The binder covered a patch near the C-terminus of a Sphingomonas sp. protein containing a T6SS immunity protein Tdi1 domain. There, short strands, glycine-containing loops and helices formed a surface of nonpolar side chains, acidic groups and exposed backbone. The 85-residue helical minibinder lay against it with its first and third helices. All structures and binding outcomes described here were predicted from models of the complex, not measured.

Target: MLSKAARNFLSAYKPDEAYRPFTAKDRKRLGRRIPKVMREILERDGWASYNDQTIWSCDPDDWEEAARPWLPDDAKACDVLLRSSFGDLIAWDGDRFWLVMPHDQARIGQTSDPDWLFSSTLRQDDFHFNDELPGETTAAREKCGPLKWNEMYNFAPALALGGKRSDAEIAKEDARVALSLLSQMAPIQSVDA

Starting binder: MSRKEKTYKILERQLIAIKFYLQKSLEESGINKKEAEEIGEKFLEIFREQIELLPEGQAKELIKFAYKIIKEFQKIEEKIKKKKK

Predicted structure:
Amino acid sequence: MLSKAARNFLSAYKPDEAYRPFTAKDRKRLGRRIPKVMREILERDGWASYNDQTIWSCDPDDWEEAARPWLPDDAKACDVLLRSSFGDLIAWDGDRFWLVMPHDQARIGQTSDPDWLFSSTLRQDDFHFNDELPGETTAAREKCGPLKWNEMYNFAPALALGGKRSDAEIAKEDARVALSLLSQMAPIQSVDA
Amino acid sequence: MSRKEKTYKILERQLIAIKFYLQKSLEESGINKKEAEEIGEKFLEIFREQIELLPEGQAKELIKFAYKIIKEFQKIEEKIKKKKK
């Protein structure tokens, strides 16, 4: 039986087809590095995208190198749990969760409580994943086609370098390479929520 | 495709976007479209050759420099538009 936090998350986030099974090997390798609510979701859905590829569950080992520059320099961990179609990240730094917004060159502090994150924060109507992002994902998918697990939509010119959302060209890029490059284009602002 | 190849593909796409910003700025300053495109292509060729010769880190700085040039050009264009209005 799913926890209340997992049921609340799944009420707002409809899984697409899994892009990779969640195996016993994965469960053993990751263990308690990922919270119980996330393990429950992975057991049910596998590694999957949600809401027509708007949000993706992530294997932390696949994303650590690309995400590390986006977290504080003194972060004790870098465990990405979720990412968006445009490369936004939900990541654990060993102390708290962060919302990384690469196109705003920012990381925004979140709760340290994974049950609150999945049952409340991620379900808010004005949270980025539920507000502007779904529409932006639909528009990008219509223009560029669907994503693979390792791809994201990205702007040229980069917004950090002066591109505008209204007229920048959107294309599919390797997400981990794009995130690494974006982290180097301007200083990253920390914002406590 | 290697990580290096993916990186340079993304950087080249940024450079192409810079070319189009330059062309648009020239057209808004009164340059005809064909001349603006010729200037944009020459700009692209100069920077493309340099990006291919540089280590990954220096190629990123060249891209940042190219955007800085375009931003300064746009500032001049804005001042001209203000005086005409």

Each design was made from the reference, the best binder so far, and its changes were kept only if it improved on that reference. Below, residues numbered above 150 belong to the target and all others to the binder.

## Design 1: I10M+R13L+A17S

All three positions lay on helix 1. I10 rested on E173, V177, A178 and L181, and A17 on A156 and P157. R13 lay across A156 and A171, formed a salt bridge with E173 and hydrogen bonded to the backbone of N154 and E169.

Computed binding went down sharply, and the model could not place the binder reliably. Leucine cannot make arginine's polar bonds, which may have contributed.

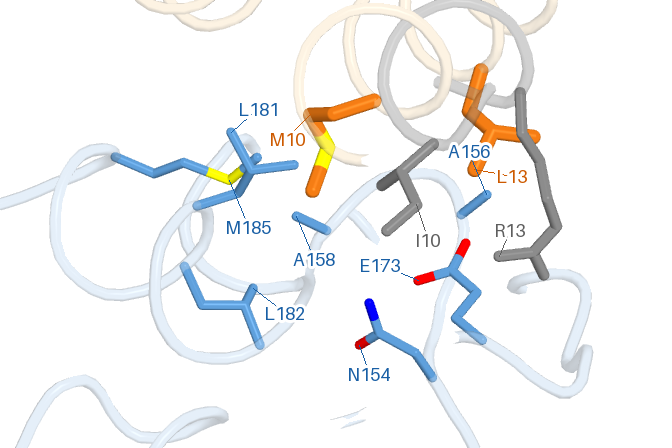
R13L and I10M, overlaid on the reference pose near target N154, E173 and L181, with old side chains gray, new ones orange and target residues blue. Here and below, any dashes link polar atoms that lie close in one sampled model; only those that persist from model to model count as bonds in the text.

## Design 2: K6V+R13M+Y21H

These changes spanned helix 1. K6 touched V177 and paired with the acidic D174, R13 paired with E173, and Y21 lay on P157 while hydrogen bonding to D167.

The calculation strongly disfavored the design and gave no dependable pose. Removing two positive charges that faced acidic partners was a plausible cause.

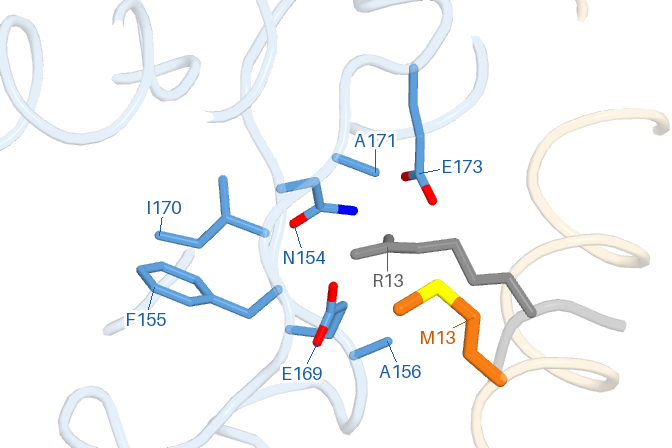
R13M, overlaid on the reference pose beside target N154, E169 and E173.

## Design 3: I10A+A17S+Y67K

I10 was nestled among E173, V177, A178 and L181, while A17 met A156 and P157. On helix 3, Y67 covered P157 and L161.

This design was far less likely to bind, by the model. A10 only grazed the target, and R13 lost its backbone hydrogen bonds. S17 kept alanine's contacts, while K67 touched L161 and bonded to the backbone of M185. Alanine was probably too short to fill the space isoleucine had occupied.

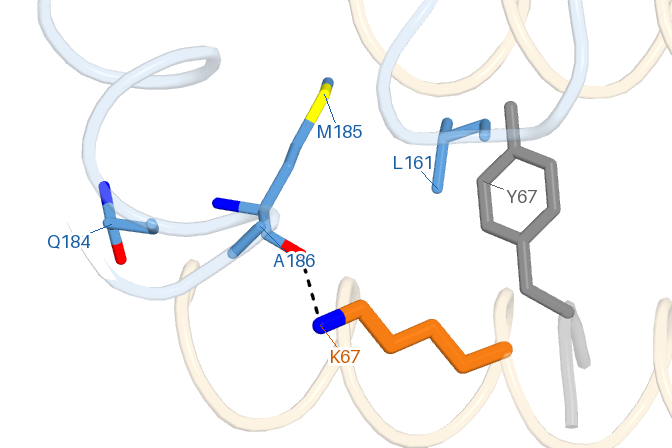
Y67K near target L161 and M185, with the old binder overlaid on the new pose.

## Design 4: R13W+A17F+Y67S

Aromatic rings replaced R13, with its polar bonds to N154, E169 and E173, and A17, which faced A156 and P157. Serine replaced Y67, which lay on P157 and L161.

The combination was computed to be highly unfavorable, with no trustworthy pose. Two bulky rings one helical turn apart may have crowded the surface around A156.

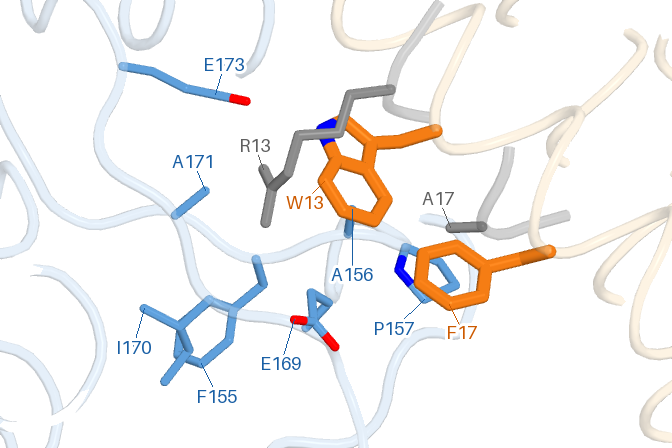
R13W and A17F, overlaid on the reference pose near target A156, P157 and E173.

## Design 5: T7I+I18M+Y67M

On helix 1, T7 touched L181 and I18 had no lasting contact with the target. Y67 leaned on P157 and L161 from helix 3.

Computed binding went up, and this design became the reference. I7 still met L181, M18 reached P157 and L161, and M67 settled on M185, which Q14 now touched too. Isoleucine is a more hydrophobic partner for leucine than threonine is, and flexible methionines can follow an uneven surface. Better nonpolar packing was the likely benefit, though no single change could be credited.

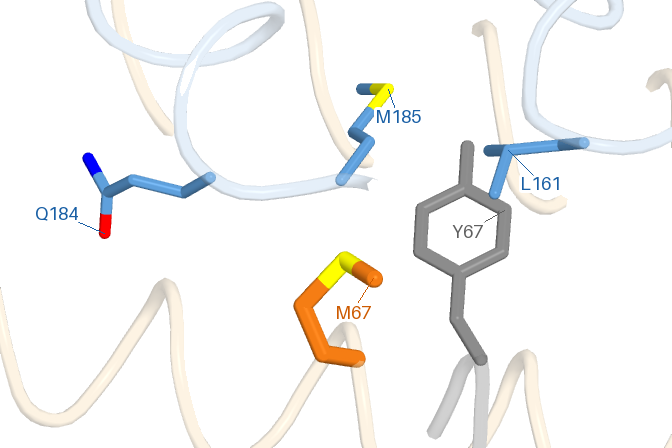
Y67M near target L161, Q184 and M185, with the old binder overlaid on the new pose.

## Design 6: L11V+Q14E+I70R

L11 touched L181, and I70 on helix 3 touched L161. Q14 lay along the stretch from A156 to A158 and hydrogen bonded to the backbone of F155 and A158.

The design was far inferior by the score, and its placement was uncertain. Glutamate lacks glutamine's amide hydrogen bond donor and would bring a charge into a close-packed spot. Arginine was also an unlikely partner for L161.

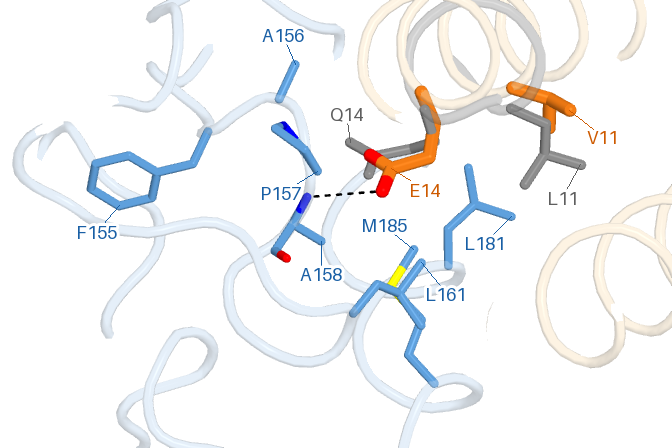
Q14E and L11V with target F155, A158 and L181.

## Design 7: R3Q+R13Y+Q74E

R3, at the start of helix 1, only brushed V177 and S180. In this reference R13 formed salt bridges with both E169 and E173, and Q74 on helix 3 bonded to the backbone of L161.

Computed binding fell steeply, and no reliable pose emerged. Each change made the binder more negative, which may have suited this acidic patch poorly.

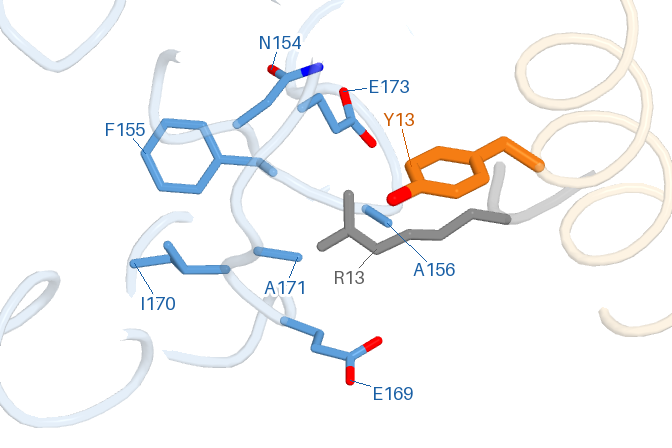
R13Y, overlaid on the reference pose beside target E169, A171 and E173.

## Design 8: M18F+Y21H+I70V

M18 contacted P157 and L161, I70 also contacted L161, and Y21 bridged P157 and D167.

By the model, the result was much less likely to bind. F18 retained only L161, which V70 scarcely reached. H21 stayed on P157 but bonded to the backbone of G162 instead of D167. R13 also lost its hold on N154 and A156, suggesting that the disturbance spread along the helix.

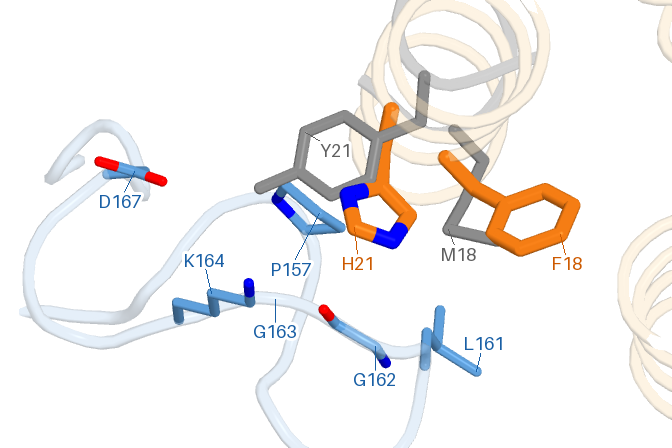
Y21H and M18F with target P157, L161, G162 and D167.

## Design 9: R3E+A17S+M18I

R3 skimmed V177 and S180, A17 sat against A156 and P157, and M18 lay on P157 and L161.

These changes were computed to be unfavorable. E3 made no steady contact and Q14 left M185, but S17 and I18 kept their predecessors' partners. The contacts explained little, although serine's hydroxyl may have been a poor match for nonpolar neighbors.

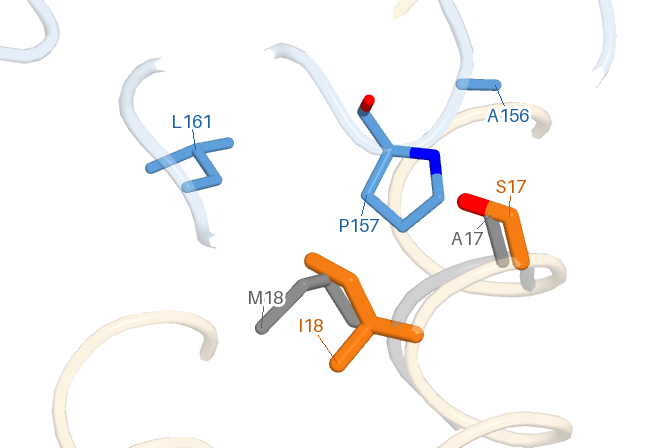
A17S and M18I with target A156, P157 and L161.

## Design 10: M18Y+Y21L+I63Q

M18 and Y21 shared P157, with M18 also reaching L161 and Y21 bonding to D167. I63, on helix 3, rested against L181 and Q184.

The design was heavily disfavored by the calculation. Y18 hardly met P157, and Q63 had no stable contact. L21 touched P157 and G162 but had no hydroxyl to offer D167. Lost packing and a lost hydrogen bond probably added up.

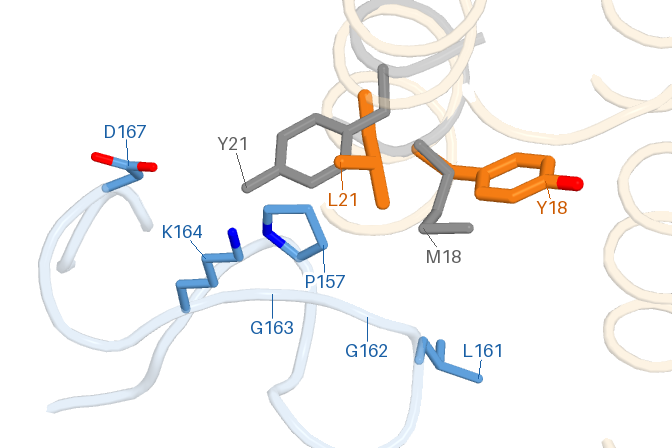
Y21L and M18Y with target P157, L161 and D167.

## Design 11: L11I+Q14F+Q74R

L11 lay against L181. Both glutamines bonded to the target's backbone, Q14 at F155 and A158 and Q74 at L161.

The score rated this design far inferior, and the model found no convincing pose. Like glutamate before it, phenylalanine could not reproduce the bonding of Q14's amide, a possible common cause of both losses.

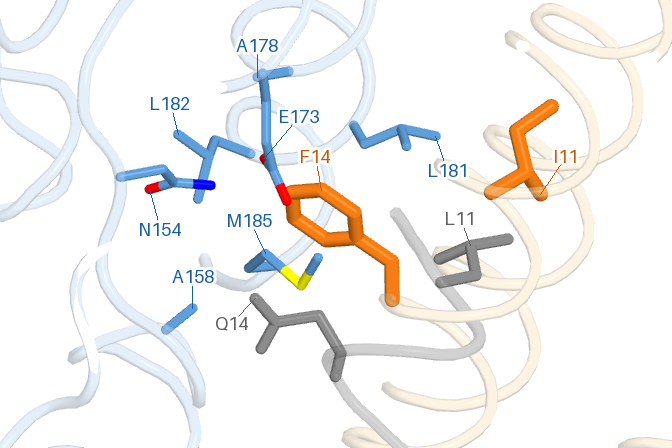
Q14F and L11I with target A158, L181 and M185.

## Design 12: K6A+R13F+Y21K

Three polar links were involved: K6 to D174, R13 to E169 and E173, and Y21 to D167.

Computed binding went down. A6 touched only V177, K21 merely brushed G162, and F13 lay on A156 and A171. The ring had found a nonpolar seat, but the design as a whole had given up its bonds to four acidic residues, probably too high a price.

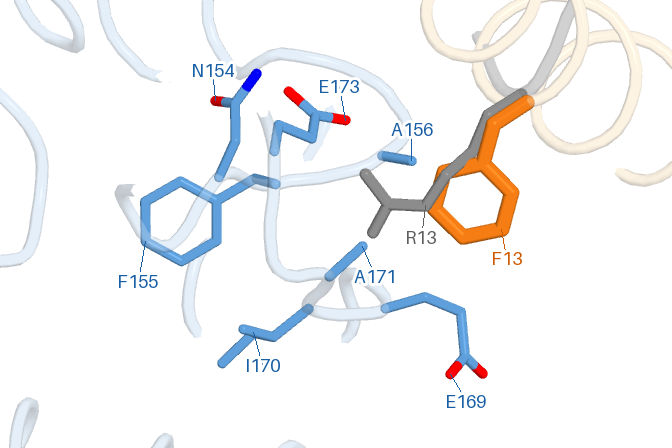
R13F with target A156, E169, A171 and E173.

## Design 13: R13F+A17G+K42R

R13 held its salt bridges and backbone bonds while lying over A156 and A171. One turn along, A17 touched A156 and P157. K42, on helix 2, had no steady target contact.

The calculation favored this design, and it became the reference. F13 spread over A156, E169, I170 and A171, while G17 touched the target only lightly and R42 remained outside the interface. F20 gained contact with E169, and Y21 added a bond to the backbone of K164, although L11 and I63 left L181.

Removing the methyl group at position 17 may have let the helix settle closer, so that packing made up for arginine's lost bonds. Unlike design 12, this one also kept K6 and Y21, so R13F could not be judged alone.

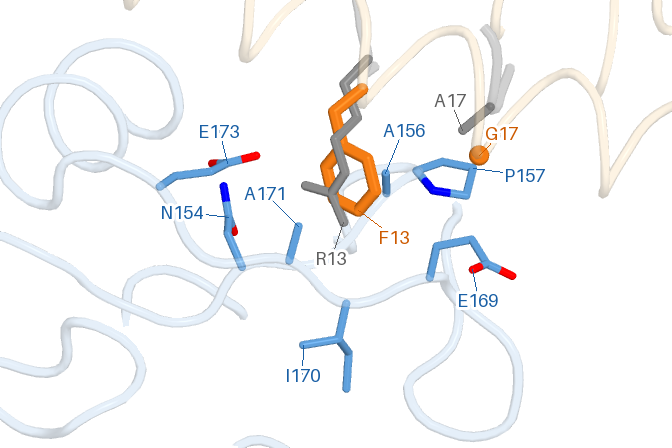
R13F and A17G with target A156, P157, E169, I170 and A171.

## Design 14: F13L+G17S+I63V

F13 covered A156 and the stretch from E169 to A171. G17 lay close to A156, P157 and E169, and I63 just reached L161.

This set was computed to be very unfavorable and left the pose unresolved. Leucine lacks the ring's broad face, and serine put a side chain back at position 17, so the close fit may have been lost.

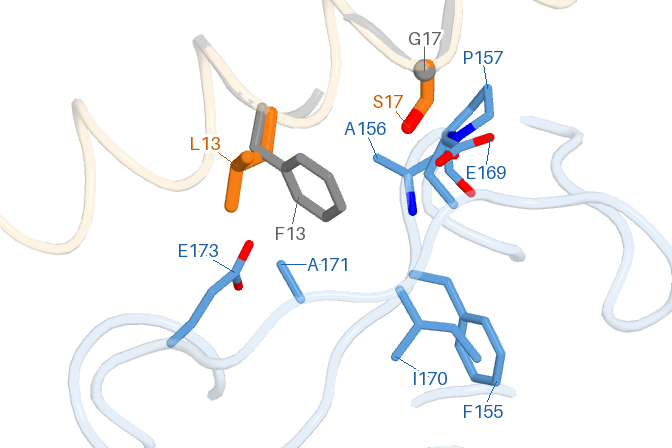
F13L and G17S, overlaid on the reference pose near target A156, P157 and A171.

## Design 15: K6L+F20N+L62F

K6 touched V177 and formed its salt bridge with D174, and F20 lay against E169. L62, on helix 3, made no regular target contact.

The model judged binding much less likely. L6 kept both neighbors but could not pair with the charge of D174, N20 barely reached E169, and F62 stayed off the target. K60 and K64 also lost their hydrogen bonds to Q184, perhaps because the larger residue at 62 shifted helix 3.

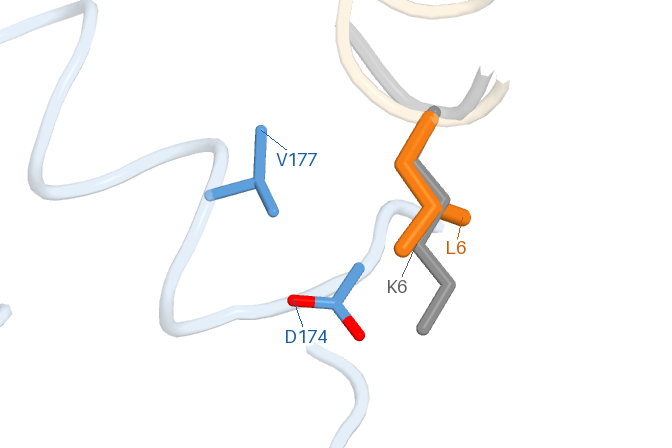
K6L with target D174 and V177.

## Design 16: K6L+M18I+Y21K

K6 paired with D174, and M18 touched P157. Y21 lay on P157, G163 and D167, bonding to D167 and the backbone of K164.

Computed binding dropped a long way. L6 and I18 preserved the packing, but the salt bridge was gone. K21 touched P157 and bonded to the backbone of G162, without pairing with D167. A complementary charge was apparently no substitute for tyrosine's fit in this loop.

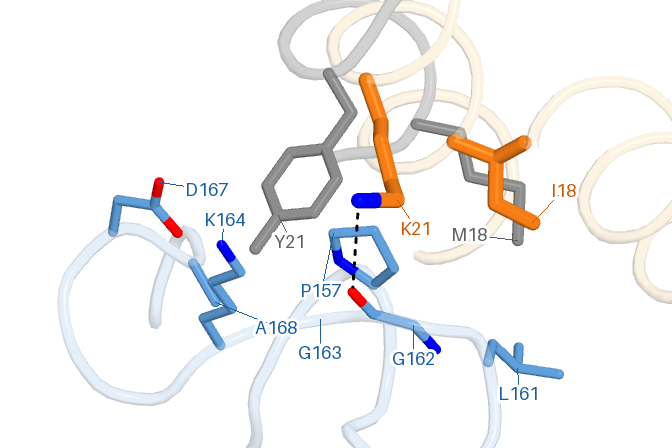
Y21K and M18I with target P157, G162, K164 and D167.

## Design 17: K6A+I7F+Y21M

K6 met D174 and V177, I7 spanned V177 and L181, and Y21 held the loop from G163 to D167.

By the score, the design was markedly inferior. A6 hardly touched the target, F7 kept only V177, and M21 lay on P157 and G162 without hydrogen bonds. M18 and F20 lost their contacts too. Weakening both ends of the contact on helix 1 probably loosened the fit.

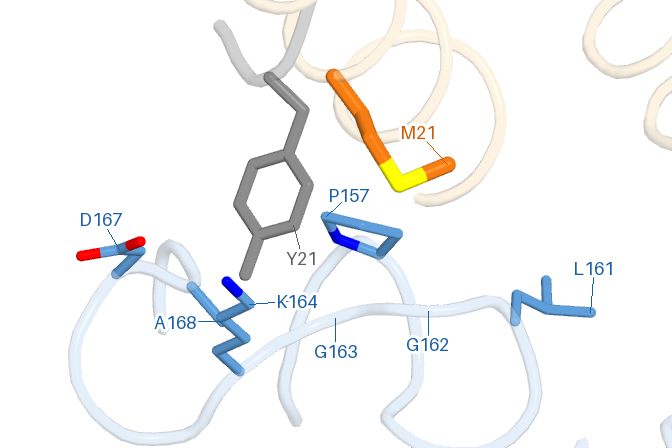
Y21M with target P157, G162, K164 and D167.

## What the predictions favored

Design 13 was the best overall, carrying T7I+R13F+A17G+I18M+K42R+Y67M. Its computed binding was far above that of the starting binder, and its interface was modeled with confidence.

Final binder: MSRKEKIYKILEFQLIGMKFYLQKSLEESGINKKEAEEIGERFLEIFREQIELLPEGQAKELIKFAMKIIKEFQKIEEKIKKKKK

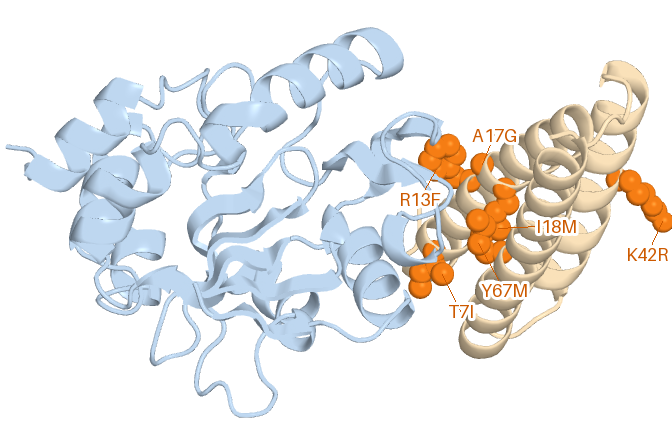
The final complex, with the target pale blue, the binder pale orange and side chains that differ from the start as orange spheres.

Because changes always came in groups, the preferences at single positions were inferences. Helix 1 carried most of the interface. The predictions favored isoleucines at 7 and 10 against V177 and L181, phenylalanine at 13 over A156 and A171 together with glycine at 17, and flexible methionines at 18 and 67 around P157 and L161.

They also favored well-placed polar groups: lysine at 6 for D174, glutamine's amide at 14 for the backbone of F155 and A158, and tyrosine's ring and hydroxyl at 21 for the loop around D167. K24 paired with D167 as well, while K60, K64 and K71 secured helix 3 through hydrogen bonds to Q184 and L161, though these four lysines were never varied.

The calculation disfavored every design that replaced K6, I10, Q14 or Y21, put serine or phenylalanine at 17, or placed an aromatic ring at 18, making these the changes to avoid.